# Fitting an antibody to the strands and loops of an SSI family inhibitor

This site mixes greasy side chains that favor burial with charged ones that need water or a partner, so a binder has to cover the first without stranding the second. The target is an SSI family serine proteinase inhibitor from Planosporangium, possibly one domain of it.

Target sequence: MTAPSAATLSAARTTLLLTAARGEDGDRVDRTAVLTCAPAGGTHPAASQACGELSSVAGEVAALSEGSGSCILMYDPVTVTLRGWWQGEEKYFRATYSNSCVLHRQTHAVFDF

Starting antibody Fv: VH: QVQLQESGPGLVAPSQSLSITCTVSGFSLTSYSVNWVRQPPGKGLEWLGMIQKSGSISYNSALKSRLSISKDNSKSQVFLKMNSLHTDDTARYYCARNDMDAIDYWGQGTTLTVSS VL: DIVLTQSPASLSASVGETVTITCRASGNVAGLVAWYQQKQGKSPQLLVYYANVLEDGVPSRFSGSGSGTQYSLKINSLQPDDFGSYYCQHSLKGLGTFGGGTKLEIK

In silico complex, binder last:
């Protein structure tokens, strides 16, 4: 049976798989979280905050404002991905940050799991 | 009203080739990827391959030398071809829509019997 | 190639019991795991994706969990309608490999 109003219901939902991997290649994933929004949930430990931060930029992680604070200039890279649905639209994001401090400053709670 | 329907030859002799057509409705092949999956009688599911919305294809590595997947977006059709058939290829063959890294809609499947 | 090993291959349980089916991957699949139910004579149906997200319409007595190489499907308070076969699948790198399946028979 097809979903006769799936666009109405699914357009409001957000379900994302988030990953973090040590290194530049993204092959050694060592942290994952599921994030749902409206309502906030999943396995993400700060789901409400992460949903709010993503909502402020319409789900575009690259548009998040850099946070305050200093990071030591140490190259210990971390590669993150975000994939799934943002309010019914397919999203994919991948980026490598020079270290975990820079990751946190750039992405706040979104990849803090 | 998402639907996928497989159409194939039913019975084929060994060493011949299989061609199955999957006709889809209720969605566009430019928006969703499609898997091919088979199930021998009384056995489990075996993934054969996927053609992505972009047209990129991945195959089950054990069968890759015998498989070809293609599609025609304008006709809403996905095609599976398998060469050099064996009796072990007897199975129910499914096409199935991929969404968000999982299969959300399955066809009813079509049975292929490989017999002399 | 990553191989998925499901256990047990079959099990019987009574209505009202809780069962757990496991799926072990030979390498890290990063939470890209789905679970399917197949009733006799029917096409499979999606239960869980991203290891722990229930598909719409799936009863909350189903739950998925796991990370890395170890994943599980748990069915609380078994109902007669839960009879059938269950499969895990990983979707890492555009693949779609299935586990060997688990046949669940209700006593």
């Amino acid at each position: 049976m097809t979903a006769p109003s799936a666009a109405t219901l699914s357009a409001a939902r957000t379900t994302l798989l988030l990953t973090a991997a040590r290194g530049e290649d993204g092959d050694r994933v060592d942290r994952t979280a599921v994030l749902t929004c409206a309502p906030a949930g999943g396995t993400h430990p700060a789901a409400s905050q992460a949903c709010g931060e993503l909502s402020s930029v319409a789900g575009e992680v690259a548009a998040l404002s850099e946070g305050s604070g200093s990071c030591i200039l140490m190259y210990d890279p971390v590669t993150v991905t975000l994939r799934g649905w943002w309010q019914g639209e397919e999203k994919y994001f991948r980026a490598t940050y020079s270290n975990s401090c820079v990751l946190h400053r750039q992405t706040h709670a979104v990849f803090d799991f | 009203q998402v639907q996928l329907q497989e159409s194939g030859p039913g019975l084929v002799a060994p060493s011949q080739s299989l061609s199955i057509t999957c006709t889809v409705s209720g969605f566009s092949l430019t928006s969703y990827s499609v898997n091919w999956v088979r199930q021998p009688p009384g056995k489990g599911l075996e993934w054969l391959g996927m053609i992505q919305k972009s047209g990129s294809i991945s195959y089950n590595s054990a069968l890759k030398s015998r498989l070809s997947i293609s599609k025609d977006n304008s006709k809403s059709q996905v095609f599976l071809k398998m060469n050099s058939l064996h009796t072990d290829d007897t199975a129910r063959y499914y096409c199935a829509r991929n969404d968000m890294d999982a299969i959300d809609y399955w066809g009813q499947g079509t049975t292929l019997t490989v017999s002399s | 190639d990553i191989v998925l090993t499901q256990s047990p291959a079959s099990l019987s349980a009574s209505v009202g019991e809780t069962v757990t089916i496991t799926c072990r991957a030979s390498g890290n699949v990063a939470g890209l795991v789905a679970w399917y139910q197949q009733k006799q004579g029917k096409s499979p149906q999606l239960l869980v994706y991203y290891a722990n997200v229930l598909e719409d319409g799936v009863p909350s007595r189903f739950s998925g969990s796991g990370s890395g190489t170890q994943y599980s499907l748990k069915i609380n308070s078994l109902q007669p309608d839960d009879f059938g076969s269950y499969y895990c699948q990983h979707s890492l790198k555009g693949l779609g490999t299935f586990g060997g399946g688990t046949k669940l028979e209700i006593k």

HC and LC denote the binder's heavy and light chains, each numbered sequentially. All structures are modelled, and every effect reflects a computed assessment of the interface rather than a measurement. Each variant is made from the baseline, the best design so far, and compared with it.

## The light-chain face and CDR-H3

In the presence of Y to R at LC position 49 and V to Q at LC position 53, predicted binding appears greatly diminished. Framework Y49 and CDR-L2 V53 lie against target T15, and V53 also meets target V34. Polar replacements may suit these methyl-bearing side chains poorly, but the variant cannot be placed reliably.

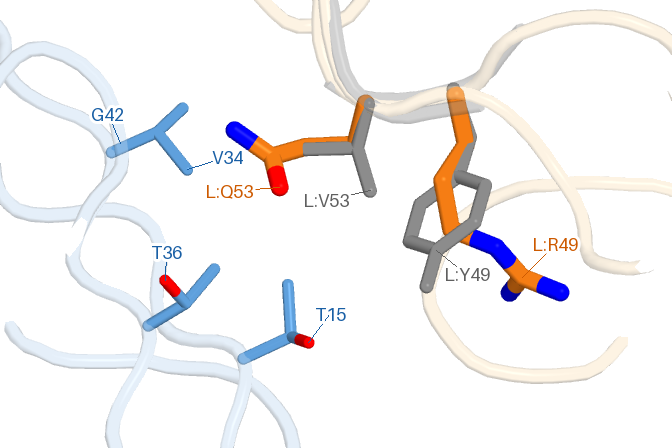
LC Y to R at 49 and V to Q at 53, laid onto the earlier pose near target T15 and V34, with old side chains gray, new ones orange and target residues blue. Here and below, any dashes link polar atoms that lie close in one sampled model; a bond that most other predictions lack is treated as absent in the text.

Once L to Y at LC position 32 and Y to W at LC position 49 are introduced, the modelled interaction weakens sharply. In the baseline, CDR-L1 L32 rests against target L17 and R83. Both replacements are bulkier, so crowding is possible, though no dependable pose emerges to show it.

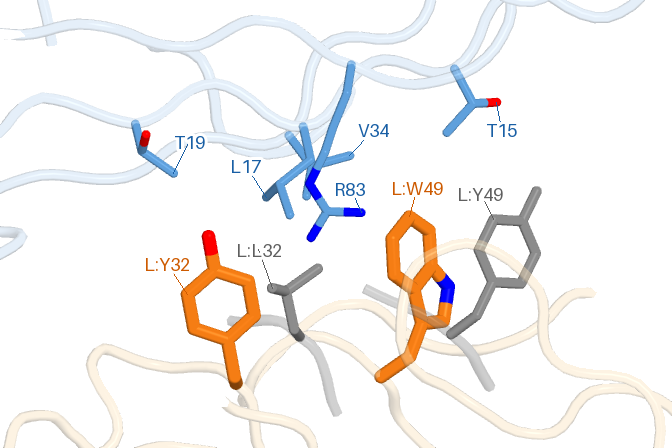
LC L to Y at 32 and Y to W at 49, with target T15, L17 and R83.

Per the model, D to N at HC position 101 with N to L at LC position 28 probably lowers affinity greatly. CDR-H3 D101 gives up the charge behind its salt bridge to target R83, and CDR-L1 N28 the amide that hydrogen-bonds to the backbone of target V29. The pose is uncertain, and either loss could matter.

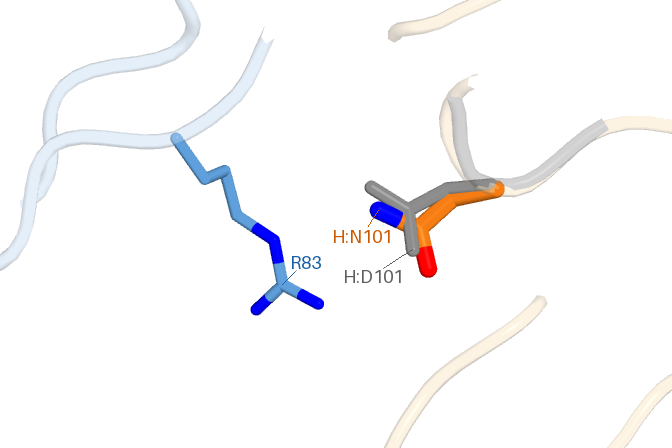
HC D to N at 101, laid onto the earlier pose beside target R83.

## The heavy-chain loops

The variant with D to E at HC position 99 behaves as an improved binder in the prediction. This CDR-H3 residue stays against target W85 and adds a salt bridge to target R13, perhaps helped by its longer reach. LC Y49 also gains a hydrogen bond to R13 and contact with W85. This becomes the baseline.

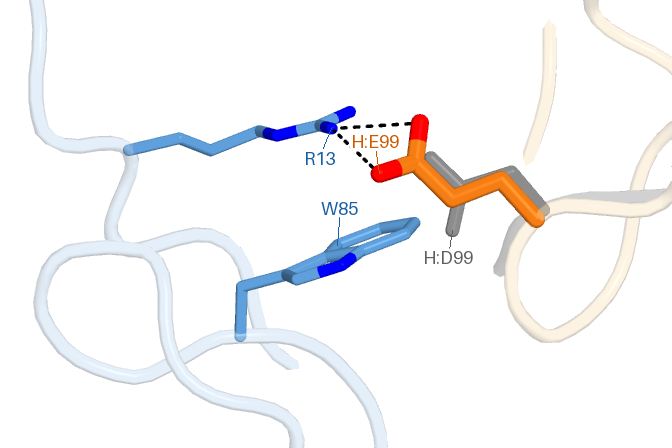
HC D to E at 99, with target R13 and W85.

Binding is evaluated for S to D at HC position 54 with E back to D at HC position 99, a pair predicted to help. D99 keeps the R13 bridge, so glutamate's length is not required, though it sits near the like charge of target E90. Only position 54, in CDR-H2, now differs from the start, yet neither residue there holds a lasting target contact, leaving the gain unexplained. Both mutations carry forward.

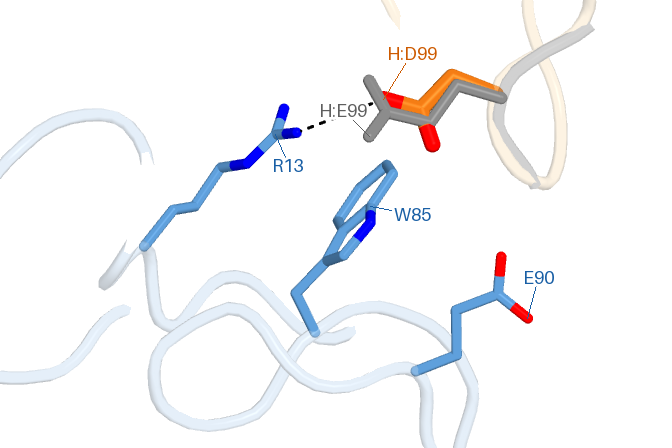
HC E to D at 99, with target R13, W85 and E90.

## CDR-L2 and CDR-H3

In the presence of N to L at LC position 52, predicted binding appears enhanced. This CDR-L2 asparagine only grazes target V34 and T43, whereas leucine settles against V34, plausibly a better hydrophobic match. LC V53 lets go of V34, HC M100 gains contact with target R83, and LC K93 forms a salt bridge with target D27. The leucine joins the baseline.

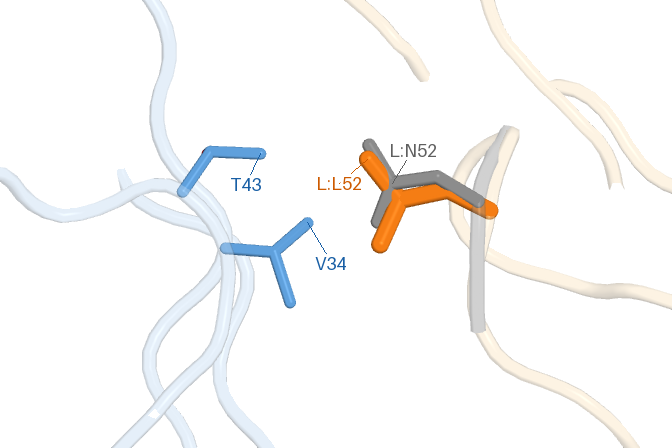
LC N to L at 52, with target V34 and T43.

Once D to N at HC position 99 is introduced, the modelled interaction persists essentially unaltered. In this baseline D99 no longer bridges to target R13. Asparagine keeps contact with target W85, adds a hydrogen bond to it and removes the repulsion with target E90, while LC E55 pairs with R13. The charge seems dispensable here, but the baseline keeps D99.

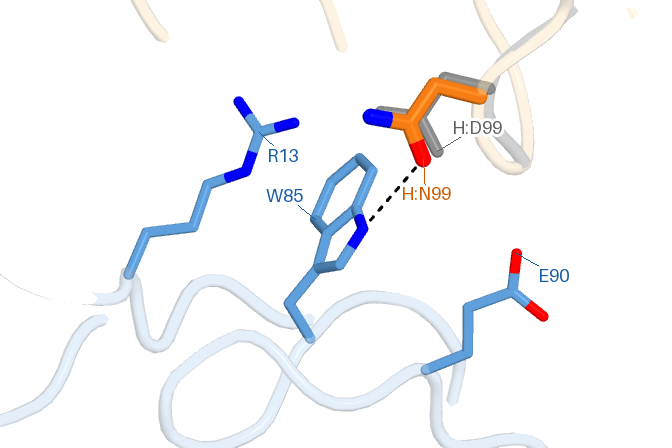
HC D to N at 99, with target R13, W85 and E90.

## The light chain around target L17 and W85

Per the model, L to F at LC position 32 with Y to Q at LC position 50 probably lowers affinity steeply. In the baseline both residues meet target L17, and CDR-L2 Y50 also covers target G84 and W85. Losing that ring or enlarging position 32 could be responsible, but there is no trustworthy pose to inspect.

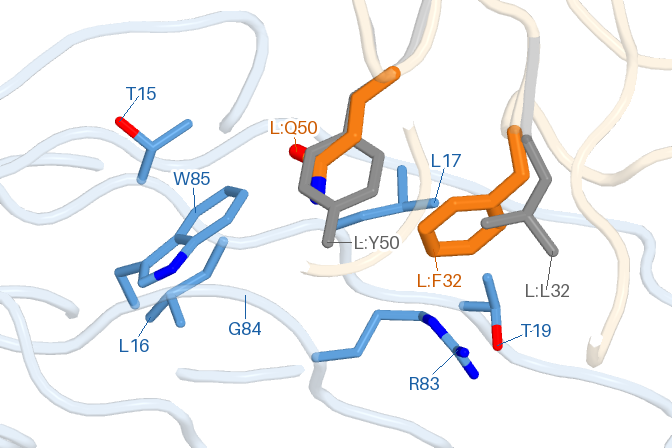
LC L to F at 32 and Y to Q at 50, laid onto the earlier pose near target L17, G84 and W85.

The variant with L to M at LC position 32 behaves in the model much like the baseline. Flexible and still nonpolar, methionine trades contact with target L17 for contact with target R83, apparently an even exchange. L32 stays.

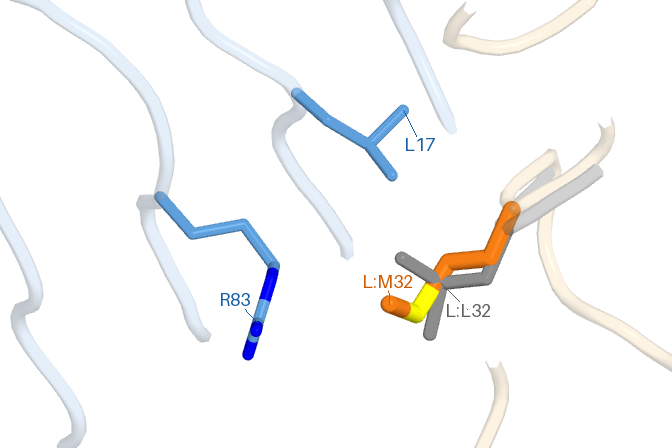
LC L to M at 32, with target L17 and R83.

Binding is evaluated for Y to K at LC position 49, which is predicted to hurt badly. Tyrosine lies against target W85, while lysine finds no stable partner. The binder shifts, with HC D99 leaving W85 and HC M100 moving from target R83 to T15, L16 and L17. The ring probably helps hold the orientation.

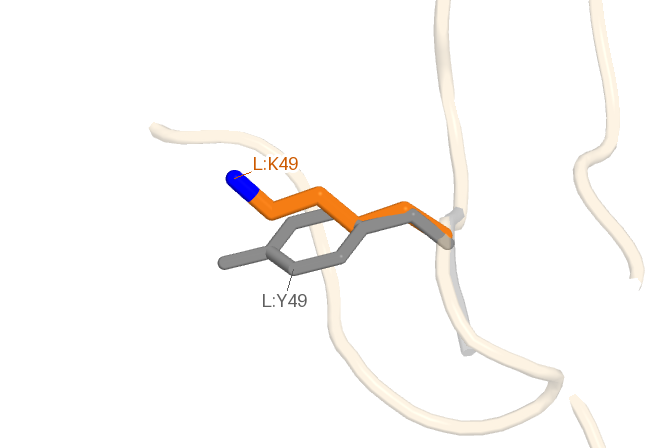
LC Y to K at 49, with the earlier binder laid onto the new pose and no target residue near enough to draw.

## CDR-H3 and the neighboring light-chain loops

In the presence of D to R at HC position 101, predicted binding appears much diminished. The salt bridge to target R83 disappears. Arginine reaches target W85 but brings positive charge close to target R13, and LC Y49 and Y50 both lose W85. A spot flanked by arginines seems to favor an acid.

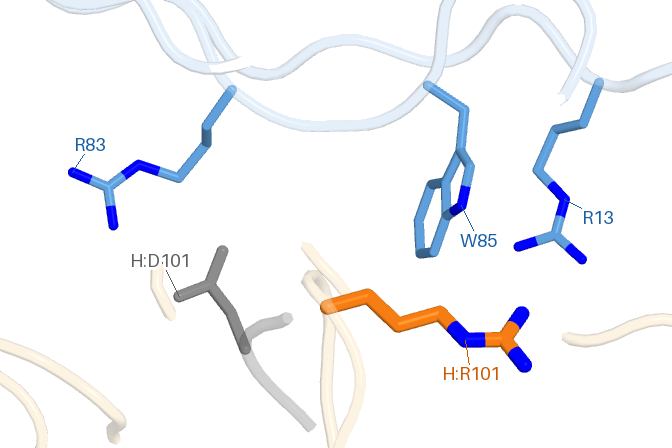
HC D to R at 101, with target R13, R83 and W85.

Once D to E at HC position 99 and L to V at LC position 32 are introduced, the modelled interaction weakens. E99 bridges to target R13 again, but the shorter V32 only brushes target L17. Thinner packing may outweigh the bridge, though neither mutation is tested alone on this baseline.

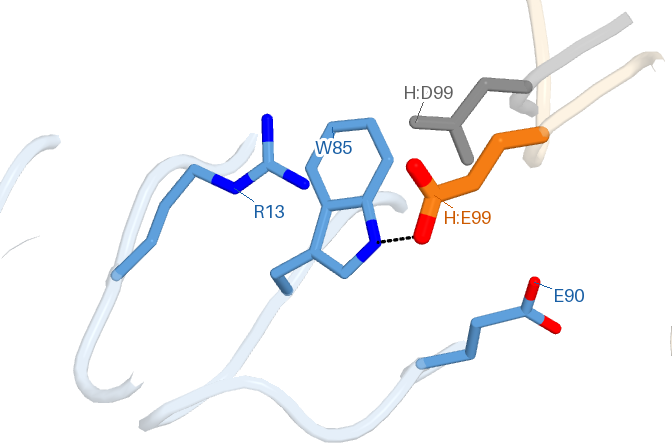
HC D to E at 99, with target R13, W85 and E90.

Per the model, D to K at HC position 99 with D to G at HC position 101 probably lowers affinity severely. K99 still touches target W85, but glycine has no side chain to offer target R83, and LC Y49 and Y50 again lose W85. The missing salt bridge is a plausible cause, although lysine may contribute.

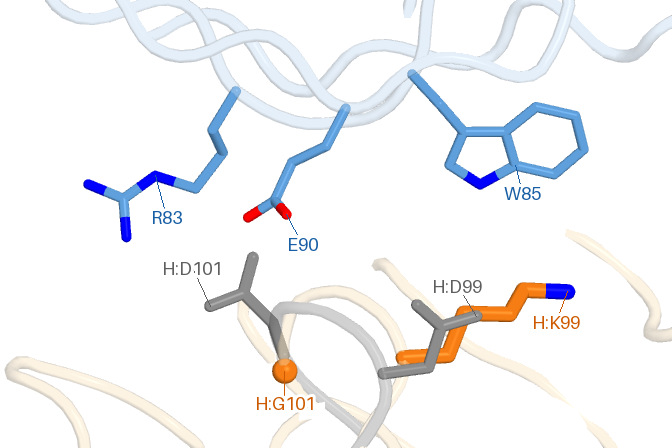
HC D to K at 99 and D to G at 101, with target R83, W85 and E90.

The variant with L to P at LC position 32 and L to E at LC position 52 behaves as a badly compromised binder in the prediction. P32 keeps target L17, and E52 keeps target V34 while hydrogen-bonding to target T43. LC Y50 exchanges target G84 for T15. These contacts hardly explain the drop, which might reflect proline straining CDR-L1 or a charge pressed against valine.

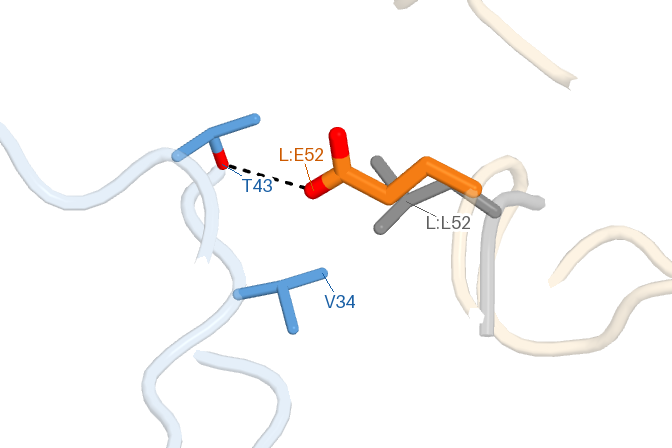
LC L to E at 52, with target V34 and T43.

Binding is evaluated for Y to S at LC position 50, which is predicted to hurt greatly. Tyrosine spans target L17, G84 and W85, whereas little serine only skims L17 and V34. The binder repositions, and HC M100 leaves target R83 for T15 and L17. This ring, too, seems to steady the pose.

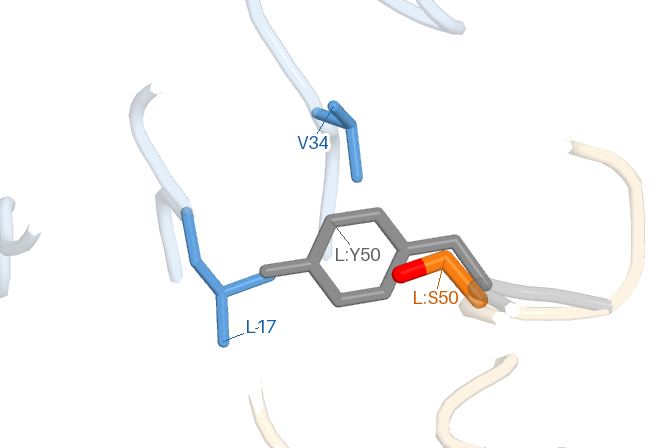
LC Y to S at 50, with the earlier binder laid onto the new pose near target L17 and V34.

In the presence of D to Y at HC position 101 and V to N at LC position 53, predicted binding appears sharply diminished. The pair removes the acid facing target R83 and the nonpolar side chain against target T15. No reliable pose results, and the two effects cannot be separated.

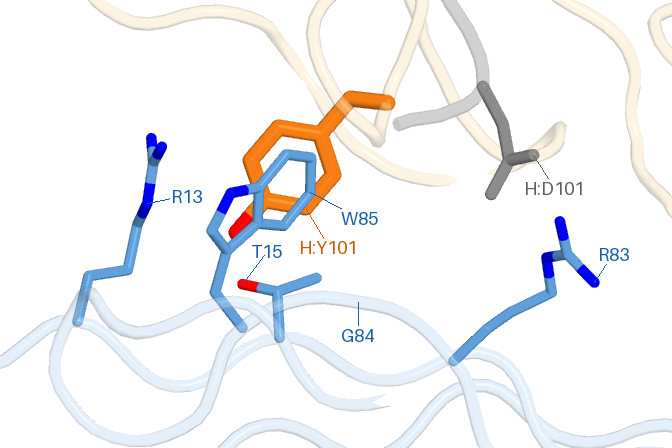
HC D to Y at 101, laid onto the earlier pose near target R13, R83 and W85.

## The whole interface

The best design carries S to D at HC position 54 and N to L at LC position 52. Its interface is modelled with confidence, and its predicted binding is far better than the start's.

Final sequence: VH: QVQLQESGPGLVAPSQSLSITCTVSGFSLTSYSVNWVRQPPGKGLEWLGMIQKDGSISYNSALKSRLSISKDNSKSQVFLKMNSLHTDDTARYYCARNDMDAIDYWGQGTTLTVSS VL: DIVLTQSPASLSASVGETVTITCRASGNVAGLVAWYQQKQGKSPQLLVYYALVLEDGVPSRFSGSGSGTQYSLKINSLQPDDFGSYYCQHSLKGLGTFGGGTKLEIK

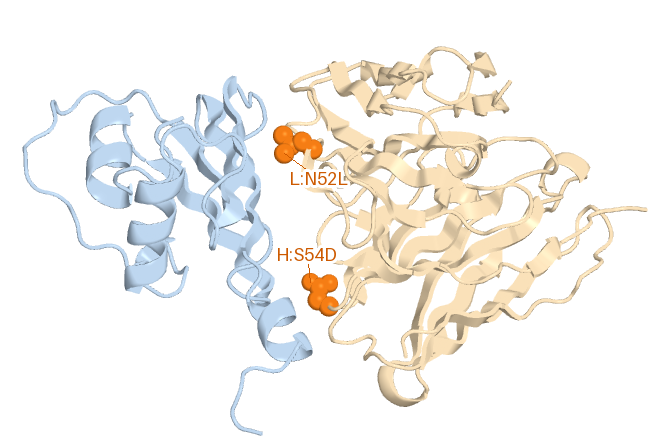
The final complex, with the target pale blue, the binder pale orange and side chains that differ from the start as orange spheres.

The predictions favor aromatic rings at LC 49 and 50 against target W85, an acid at HC 101 facing target R83, and leucine at LC 52 against target V34. LC 32 accepts leucine or methionine, and HC 99 aspartate or asparagine, with glutamate depending on context. Aspartate at HC 54 is favored without an evident contact.

HC M100 lies across target R83, G84, W85 and E90, and LC V53 covers target T15. Around them, HC K53 pairs with target E90, LC K93 with target D27, and LC N28 and A30 meet target V29, though none of these positions is varied alone.

The predictions argue against replacing the LC 49 and 50 rings with small or positively charged side chains, and against giving up the negative charge at HC 101. They also show that an added salt bridge or hydrogen bond need not improve a design.